# Substitutions in a minibinder against a hemerythrin-like protein

The target is a hemerythrin-like domain-containing protein from Bacillota.

Target sequence: MIWKEKYKVGDPLIDSQHEELFSRVGSFVETLRSDKPWEQKVEKVNETLEFMKDYVVTHFADEEAYQLEIGYPHFEEHQMIHKNMVAYVVAVSREYAKEGFKEELMQQFGGKLLAWLINHVVADDQKIAEYARSKEGKQ

Starting binder: EESSFLADNLKEAVEFFVDAIRRQKRKGSSSSVIRDLIFDFETELNGFSRYDDVDDDELREAYELLEEVLDA

Here is the predicted structure of the unmutated complex.
């Protein structure tokens, strides 16, 4: 995954959180696609799960506060996307704690993170940035 | 030129999806596990239709690749 300036939404905190997400998900996907023994992947899996558990709490709250600050009209639709991702991360975390490392679970997790990162940052969050810019242009 | 990053990300996502399905098939995972995985990935592909950078032909080819891996 390659981070680009055009994916910035215009808030330094949100933008730094997005850039870190690109880095973390990219490293995880690269590890999953490698031919390394699963034992060498376990540390990256644990690191990524812990990152995502903190990320969905912190980043979504910060992003939602930004949306409310600027009066983003599609807040409720965007919040539903966040709620669905929180539920997904919680479910994966519970299954992992119960059963430990399962390759199929981690492949599903990797695919979801990769697609969600693209859909969330490149599409959904860009709508927030476009709204913020159009609001400034009115002045 | 501005479309290259999003198209590259679609390509990367599809490559990951196909690799993940192939790994589960090689492992001998059940048909239900593989179909659930494909369903999840197809659901994510639907999200890409909202982007001007990704046309319907690219999405159709991505869906076809996933279905071919299932049948293989």
């Amino acid at each position: 995954m390659i981070w680009k300036e055009k994916y910035k939404v215009g808030d330094p905190l949100i933008d730094s959180q997005h850039e870190e997400l690109f880095s973390r998900v990219g490293s995880f996907v690269e590890t999953l696609r490698s031919d390394k023994p699963w034992e060498q992947k376990v540390e990256k899996v644990n690191e990524t799960l812990e990152f995502m558990k903190d990320y969905v709490v912190t980043h979504f709250a910060d992003e939602e506060a930004y949306q409310l600050e600027i009066g983003y009209p599609h807040f409720e639709e965007h919040q539903m996307i966040h709620k669905n991702m929180v539920a997904y991360v919680v479910a994966v975390s519970r299954e992992y704690a119960k059963e430990g490392f399962k390759e199929e679970l981690m492949q599903q997790f990797g695919g979801k993170l990769l697609a969600w990162l693209i859909n969330h940052v490149v599409a959904d969050d860009q709508k927030i940035a476009e709204y913020a810019r159009s609001k400034e242009g009115k002045q | 030129e501005e479309s290259s990053f999003l198209a590259d990300n679609l390509k990367e996502a599809v490559e990951f999806f196909v690799d993940a399905i192939r790994r589960q098939k090689r492992k001998g995972s059940s048909s239900s596990v593989i179909r659930d995985l494909i369903f999840d990935f197809e659901t994510e592909l639907n999200g890409f239709s909202r982007y001007d950078d990704v046309d319907d032909d690219e999405l159709r080819e991505a869906y076809e690749l996933l279905e071919e891996v299932l049948d293989a």

All structures and outcomes here are computed predictions, untested by experiment.

## Round 1

Problem: In the binder's second helix, E44 forms a salt bridge with target K112, and Y51 hydrogen-bonds to target N119. What do E44A and Y51F do?

Solution: Predicted affinity rises sharply, and this design becomes the parent sequence. Both polar links disappear; A44 keeps contact with target A115, while F51 rests against V122 and A123. These nonpolar spots probably suit nonpolar partners, though neither substitution is tested alone.

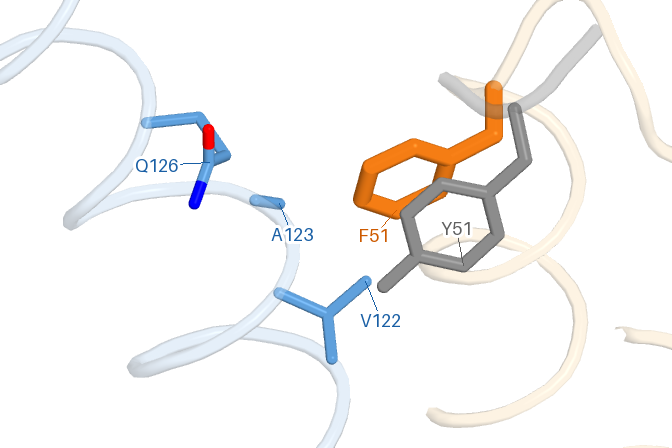
Y51F near target V122, A123 and Q126, with the old side chain gray (overlaid on the new pose), the new orange and target residues blue. The close-ups each come from a single predicted structure, whose polar contacts are dashed; the text follows the consensus of the predictions, so the two can differ.

## Round 2

Problem: Binder A13, in the first helix, touches target L114; T43, in the second, meets A115 and N119. Do A13V and T43W help?

Solution: Computed binding holds steady, so the parent sequence stays. V13 only grazes target L114, and W43 adds contact with W116 to no evident benefit.

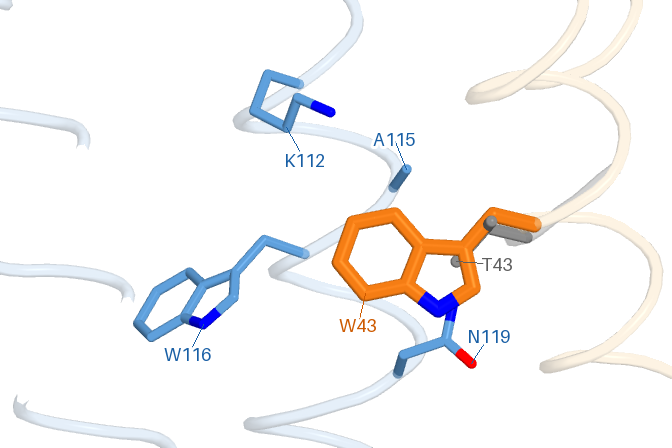
T43W beside target A115, W116 and N119.

## Round 3

Problem: On the second helix, L37 brushes target Q107 and Q108, while R50 bonds to N119 and D124. How do L37Y and R50Y fare?

Solution: They come out far behind in the prediction. Y37 hydrogen-bonds to the target backbone and Y50 to target E130, but the D124 salt bridge disappears. That loss, or crowding at position 37, may outweigh the new bonds.

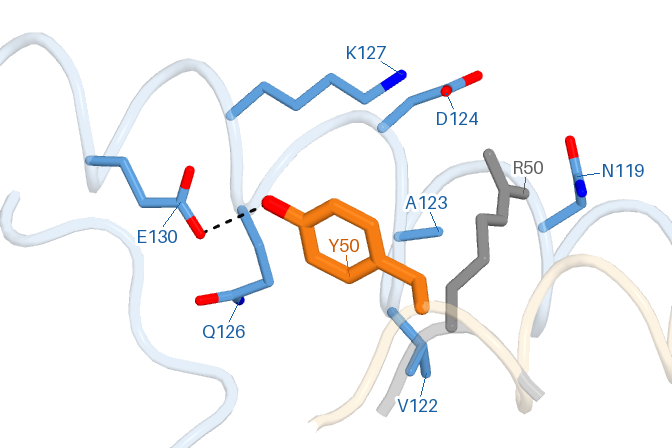
R50Y among target D124, K127 and E130.

## Round 4

Problem: In the same helix, D36 hydrogen-bonds to target Q108 and D40 pairs with K112. What follows from D36Y and D40W?

Solution: The pair is predicted to be tolerated, without displacing the parent sequence. Both rings lie against the target residues the aspartates touched, so packing may compensate for the lost polar bonds.

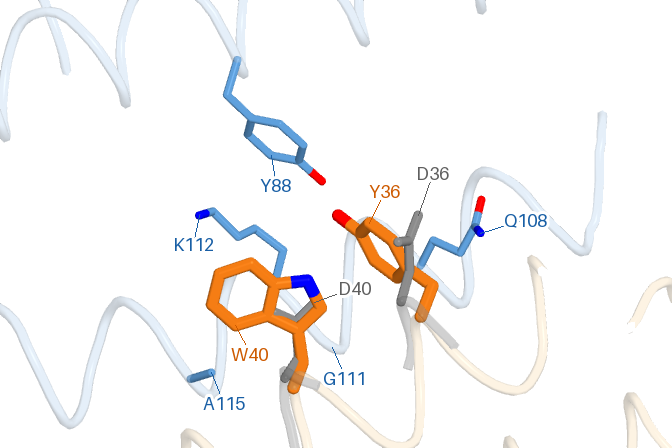
D36Y and D40W near target Q108, G111, K112 and A115.

## Round 5

Problem: Binder A13 touches target L114, and loop residue D52 has no lasting partner. What do A13I and D52H change?

Solution: Computed binding goes up, making this the parent sequence. I13 reaches target M1, L114 and I118, apparently filling hydrophobic space that valine did not. H52 packs against and hydrogen-bonds to target Y7, so either substitution could be responsible.

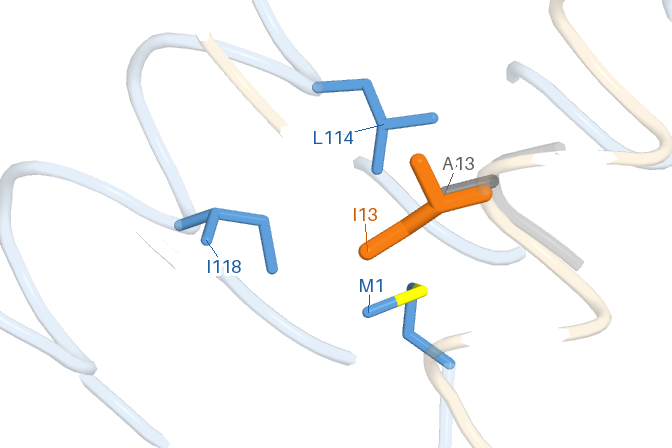
A13I with target M1, L114 and I118.

## Round 6

Problem: R23, in the first helix, hydrogen-bonds to the backbone of target R33 and S34; L37 skims Q107 and Q108. How does R23F with L37Y compare?

Solution: Predicted affinity falls steeply. F23 cannot form those bonds and hardly reaches target E103. Y37 again presses against target Q107 and Q108, and its presence in a second large loss suggests a poor fit.

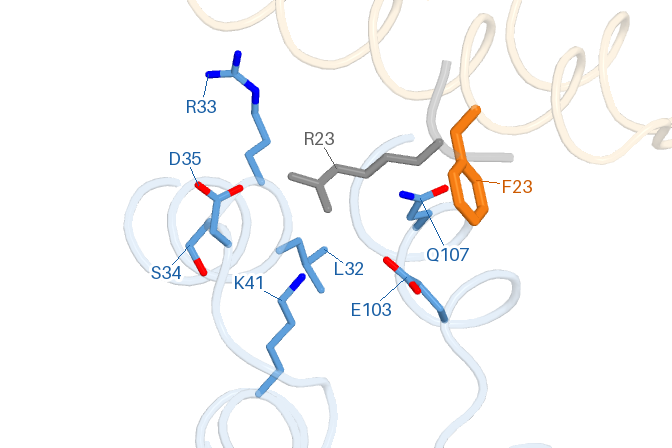
R23F near target R33, S34 and E103.

## Round 7

Problem: In the first helix, N9 hydrogen-bonds to target I2 and Y7, and E12 to the M1 backbone. What happens with N9Y and E12M?

Solution: The design is less likely to bind, by the model. Y9 moves to target F22, L114, L117 and I118, while M12 makes only glancing contact. The added hydrophobic packing seemingly cannot replace the hydrogen bonds around the target's N-terminus.

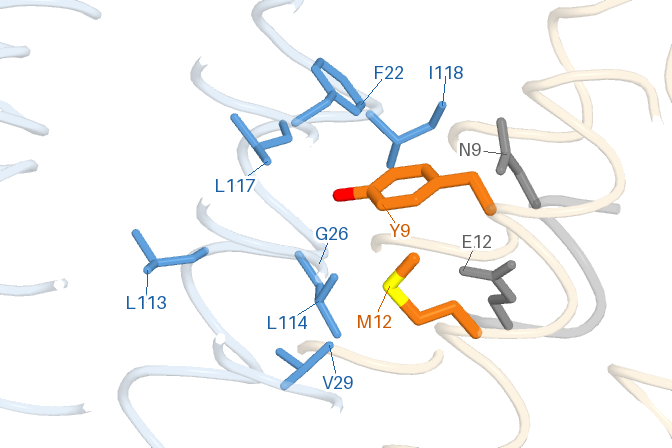
N9Y and E12M near target F22, V29, L114 and I118.

## Round 8

Problem: Neither loop residue L6 nor first-helix V18 steadily touches the target. Do L6N and V18A matter?

Solution: Computed binding goes down. N6 just brushes target K6, and A18 has no steady partner. These contacts do not explain the drop; the binder's own packing might suffer.

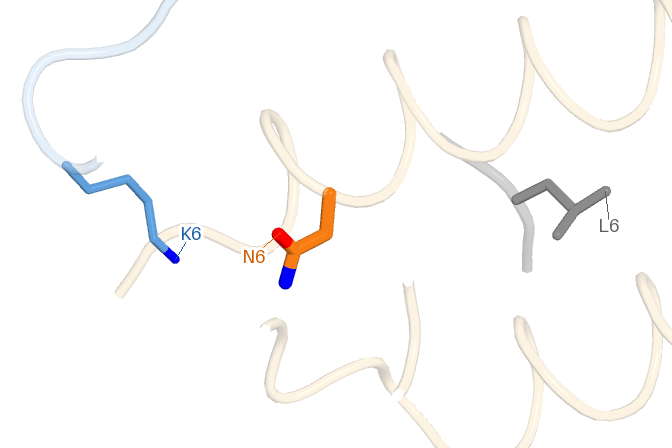
L6N near target K6, with the old binder overlaid on the new pose.

## Round 9

Problem: In the second helix, F41 has no regular target contact, and G47 lies lightly against target I118, N119 and A123. What about F41Q and G47N?

Solution: They are predicted to be severely damaging, and the model cannot place the binder reliably. F41 may support the binder's core, or position 47 may lack room for a side chain.

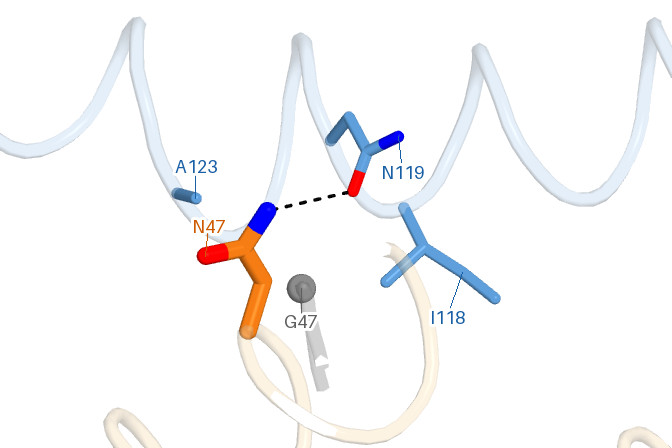
G47N with target I118, N119 and A123.

## Round 10

Problem: Loop residue D8 pairs with target K4, while F51 now contacts K6, Y7, V122 and Q126. What do D8Q and F51Y bring?

Solution: The variant comes out behind in the prediction. Q8 trades the salt bridge for contact with target I2, and Y51 leaves K6, Y7 and V122. This fits a preference for phenylalanine, although the lost charge could also account for it.

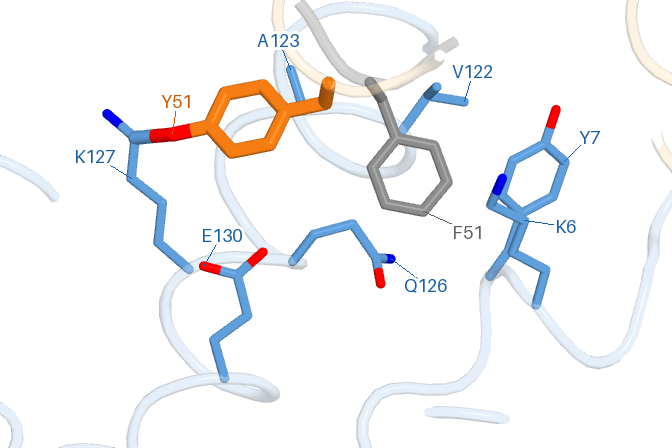
F51Y among target Y7, V122, A123 and Q126.

## Round 11

Problem: First-helix E15 forms a salt bridge with target R33; T43 touches A115 and shares a backbone hydrogen bond with N119. What is the effect of E15Q and T43N?

Solution: Predicted affinity is essentially unchanged, and the parent sequence stands. Q15 scarcely meets target R33, suggesting a dispensable salt bridge. N43 retains the backbone bond, as tryptophan did.

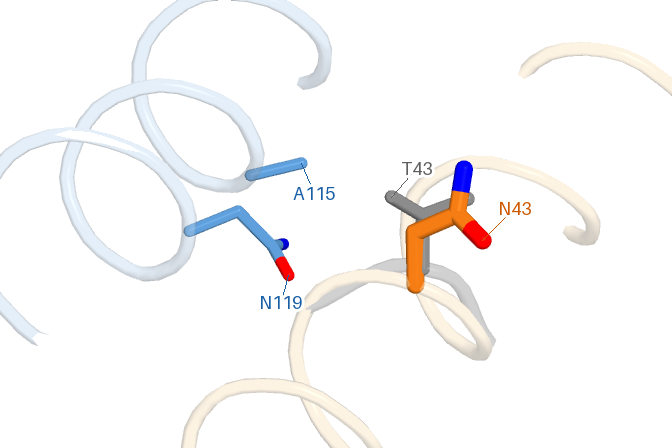
T43N beside target A115 and N119.

## Round 12

Problem: On the first helix, F17 covers target G111 and L114, and D19 grazes L32 and R33. How do F17H and D19S perform?

Solution: Computed binding goes down sharply. H17 keeps target G111 but loses L114, while S19 remains peripheral. A smaller, more polar ring probably suits this hydrophobic surface poorly.

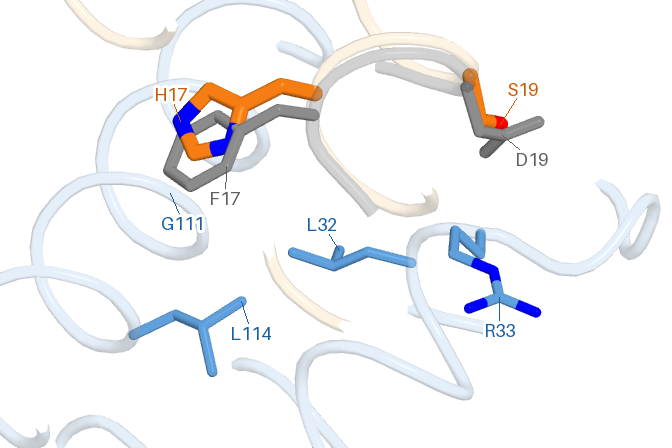
F17H and D19S near target R33, G111 and L114.

## Round 13

Problem: Binder R23 bonds to the backbone of target R33 and S34, and A44 sits against A115. Where do R23N and A44M lead?

Solution: The model makes this design much less likely to bind. N23 bonds to target E103 instead, and M44 extends to I118. Losing the backbone bonds may be costly, and methionine may crowd the interface.

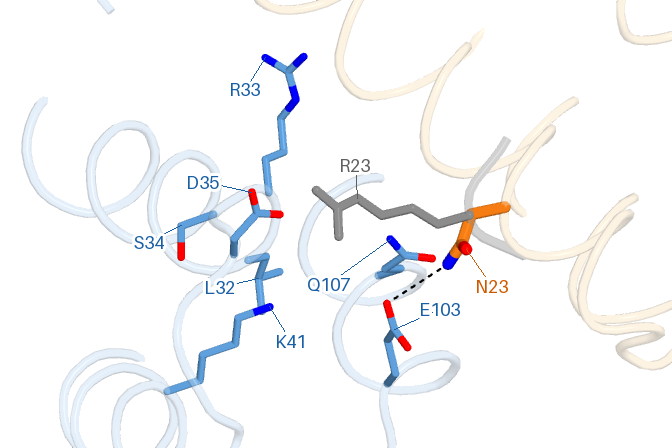
R23N near target R33, S34 and E103.

## Round 14

Problem: Binder D8 pairs with target K4, and R23 holds the target backbone despite nearby, like-charged K41. Are D8R and R23Y improvements?

Solution: Predicted affinity falls. R8 touches target I2 with no salt bridge, and Y23 bonds to W38 and E103. All three replacements for R23 forfeit its backbone bonds, a plausible shared cause, though each comes with another substitution.

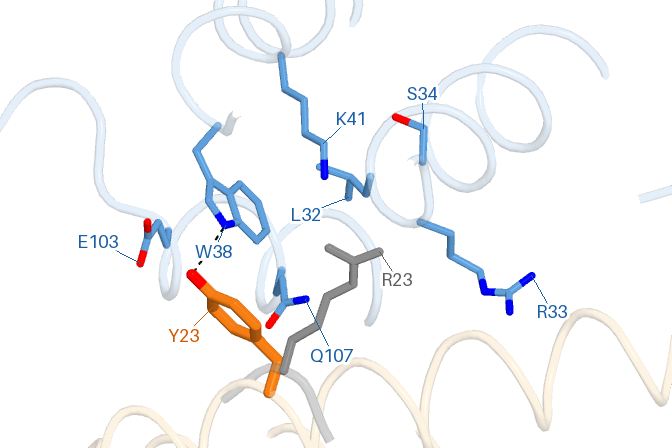
R23Y among target R33, S34, W38 and E103.

## Round 15

Problem: Binder E12 hydrogen-bonds to target M1, and F17 rests on G111 and L114. What results from E12D and F17G?

Solution: The design falls far behind in the prediction, with no dependable binding arrangement. Glycine removes the ring and may destabilize the helix; the shorter aspartate might also miss target M1.

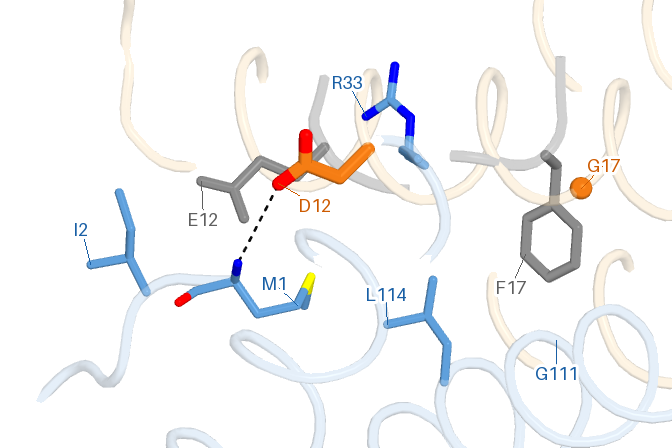
E12D and F17G with target M1, G111 and L114.

## Round 16

Problem: Binder E12 bonds to target M1, while first-helix F16 contacts V29, L32, R33, G110, G111 and L114. How are E12Q and F16Y received?

Solution: Both together are predicted to be tolerated, leaving the parent sequence in place. Q12 preserves the bond, which evidently needs no charge. Y16 keeps the ring's contacts and adds a hydrogen bond to the backbone of target Q107.

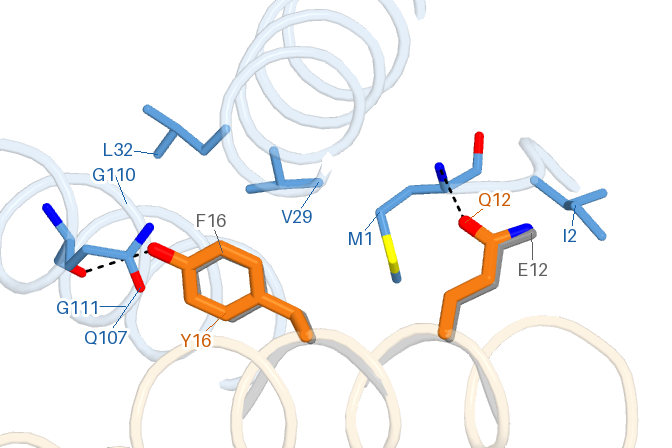
E12Q and F16Y near target M1, V29, L32 and Q107.

## Round 17

Problem: Binder F17 meets target G111 and L114, and second-helix F48 touches I118. What do F17W and F48L do?

Solution: Computed binding drops heavily. W17 spreads onto target A115 and I118, and L48 still touches I118, but binder R23 and Q24 lose contacts. The larger ring may shift the helix, or leucine may leave a gap.

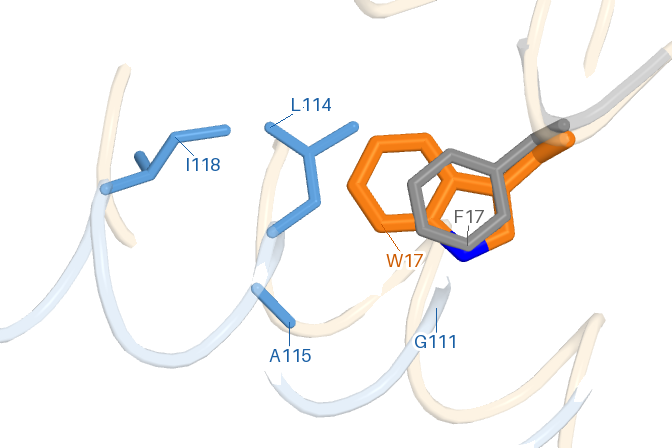
F17W against target G111, L114, A115 and I118.

## What this target wants from a binder

The best design comes from round 5 and carries A13I, E44A, Y51F and D52H. It finishes far ahead of the start in the prediction.

Final binder: EESSFLADNLKEIVEFFVDAIRRQKRKGSSSSVIRDLIFDFETALNGFSRFHDVDDDELREAYELLEEVLDA

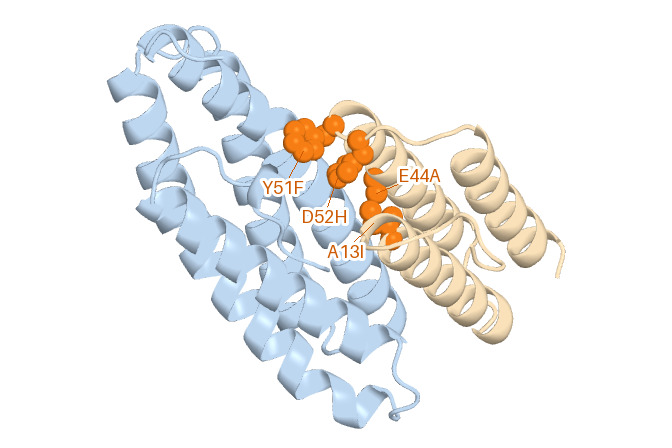
The final complex, with the target pale blue, the binder pale orange and side chains changed from the start as orange spheres.

The predictions favor a hydrophobic center over target G111, L114, A115 and I118: isoleucine at binder position 13, phenylalanine or tyrosine at 16, phenylalanine at 17 and 48, and alanine at 44. Near target Y7, they favor binder F51 and H52.

Around that center, they favor keeping binder D8 opposite target K4, N9 and either E12 or Q12 at the target's N-terminus, R23 on the backbone of target R33 and S34, and R50 opposite target D124. Binder positions 15, 36, 40 and 43 appear more forgiving.

The predictions argue against replacing binder F17 or R23, placing tyrosine at 37, or disturbing the pairs F41 and G47 or L6 and V18. Extra contacts from bulky residues often bring no computed gain. Because every substitution comes with a partner, these preferences for individual positions remain inferences.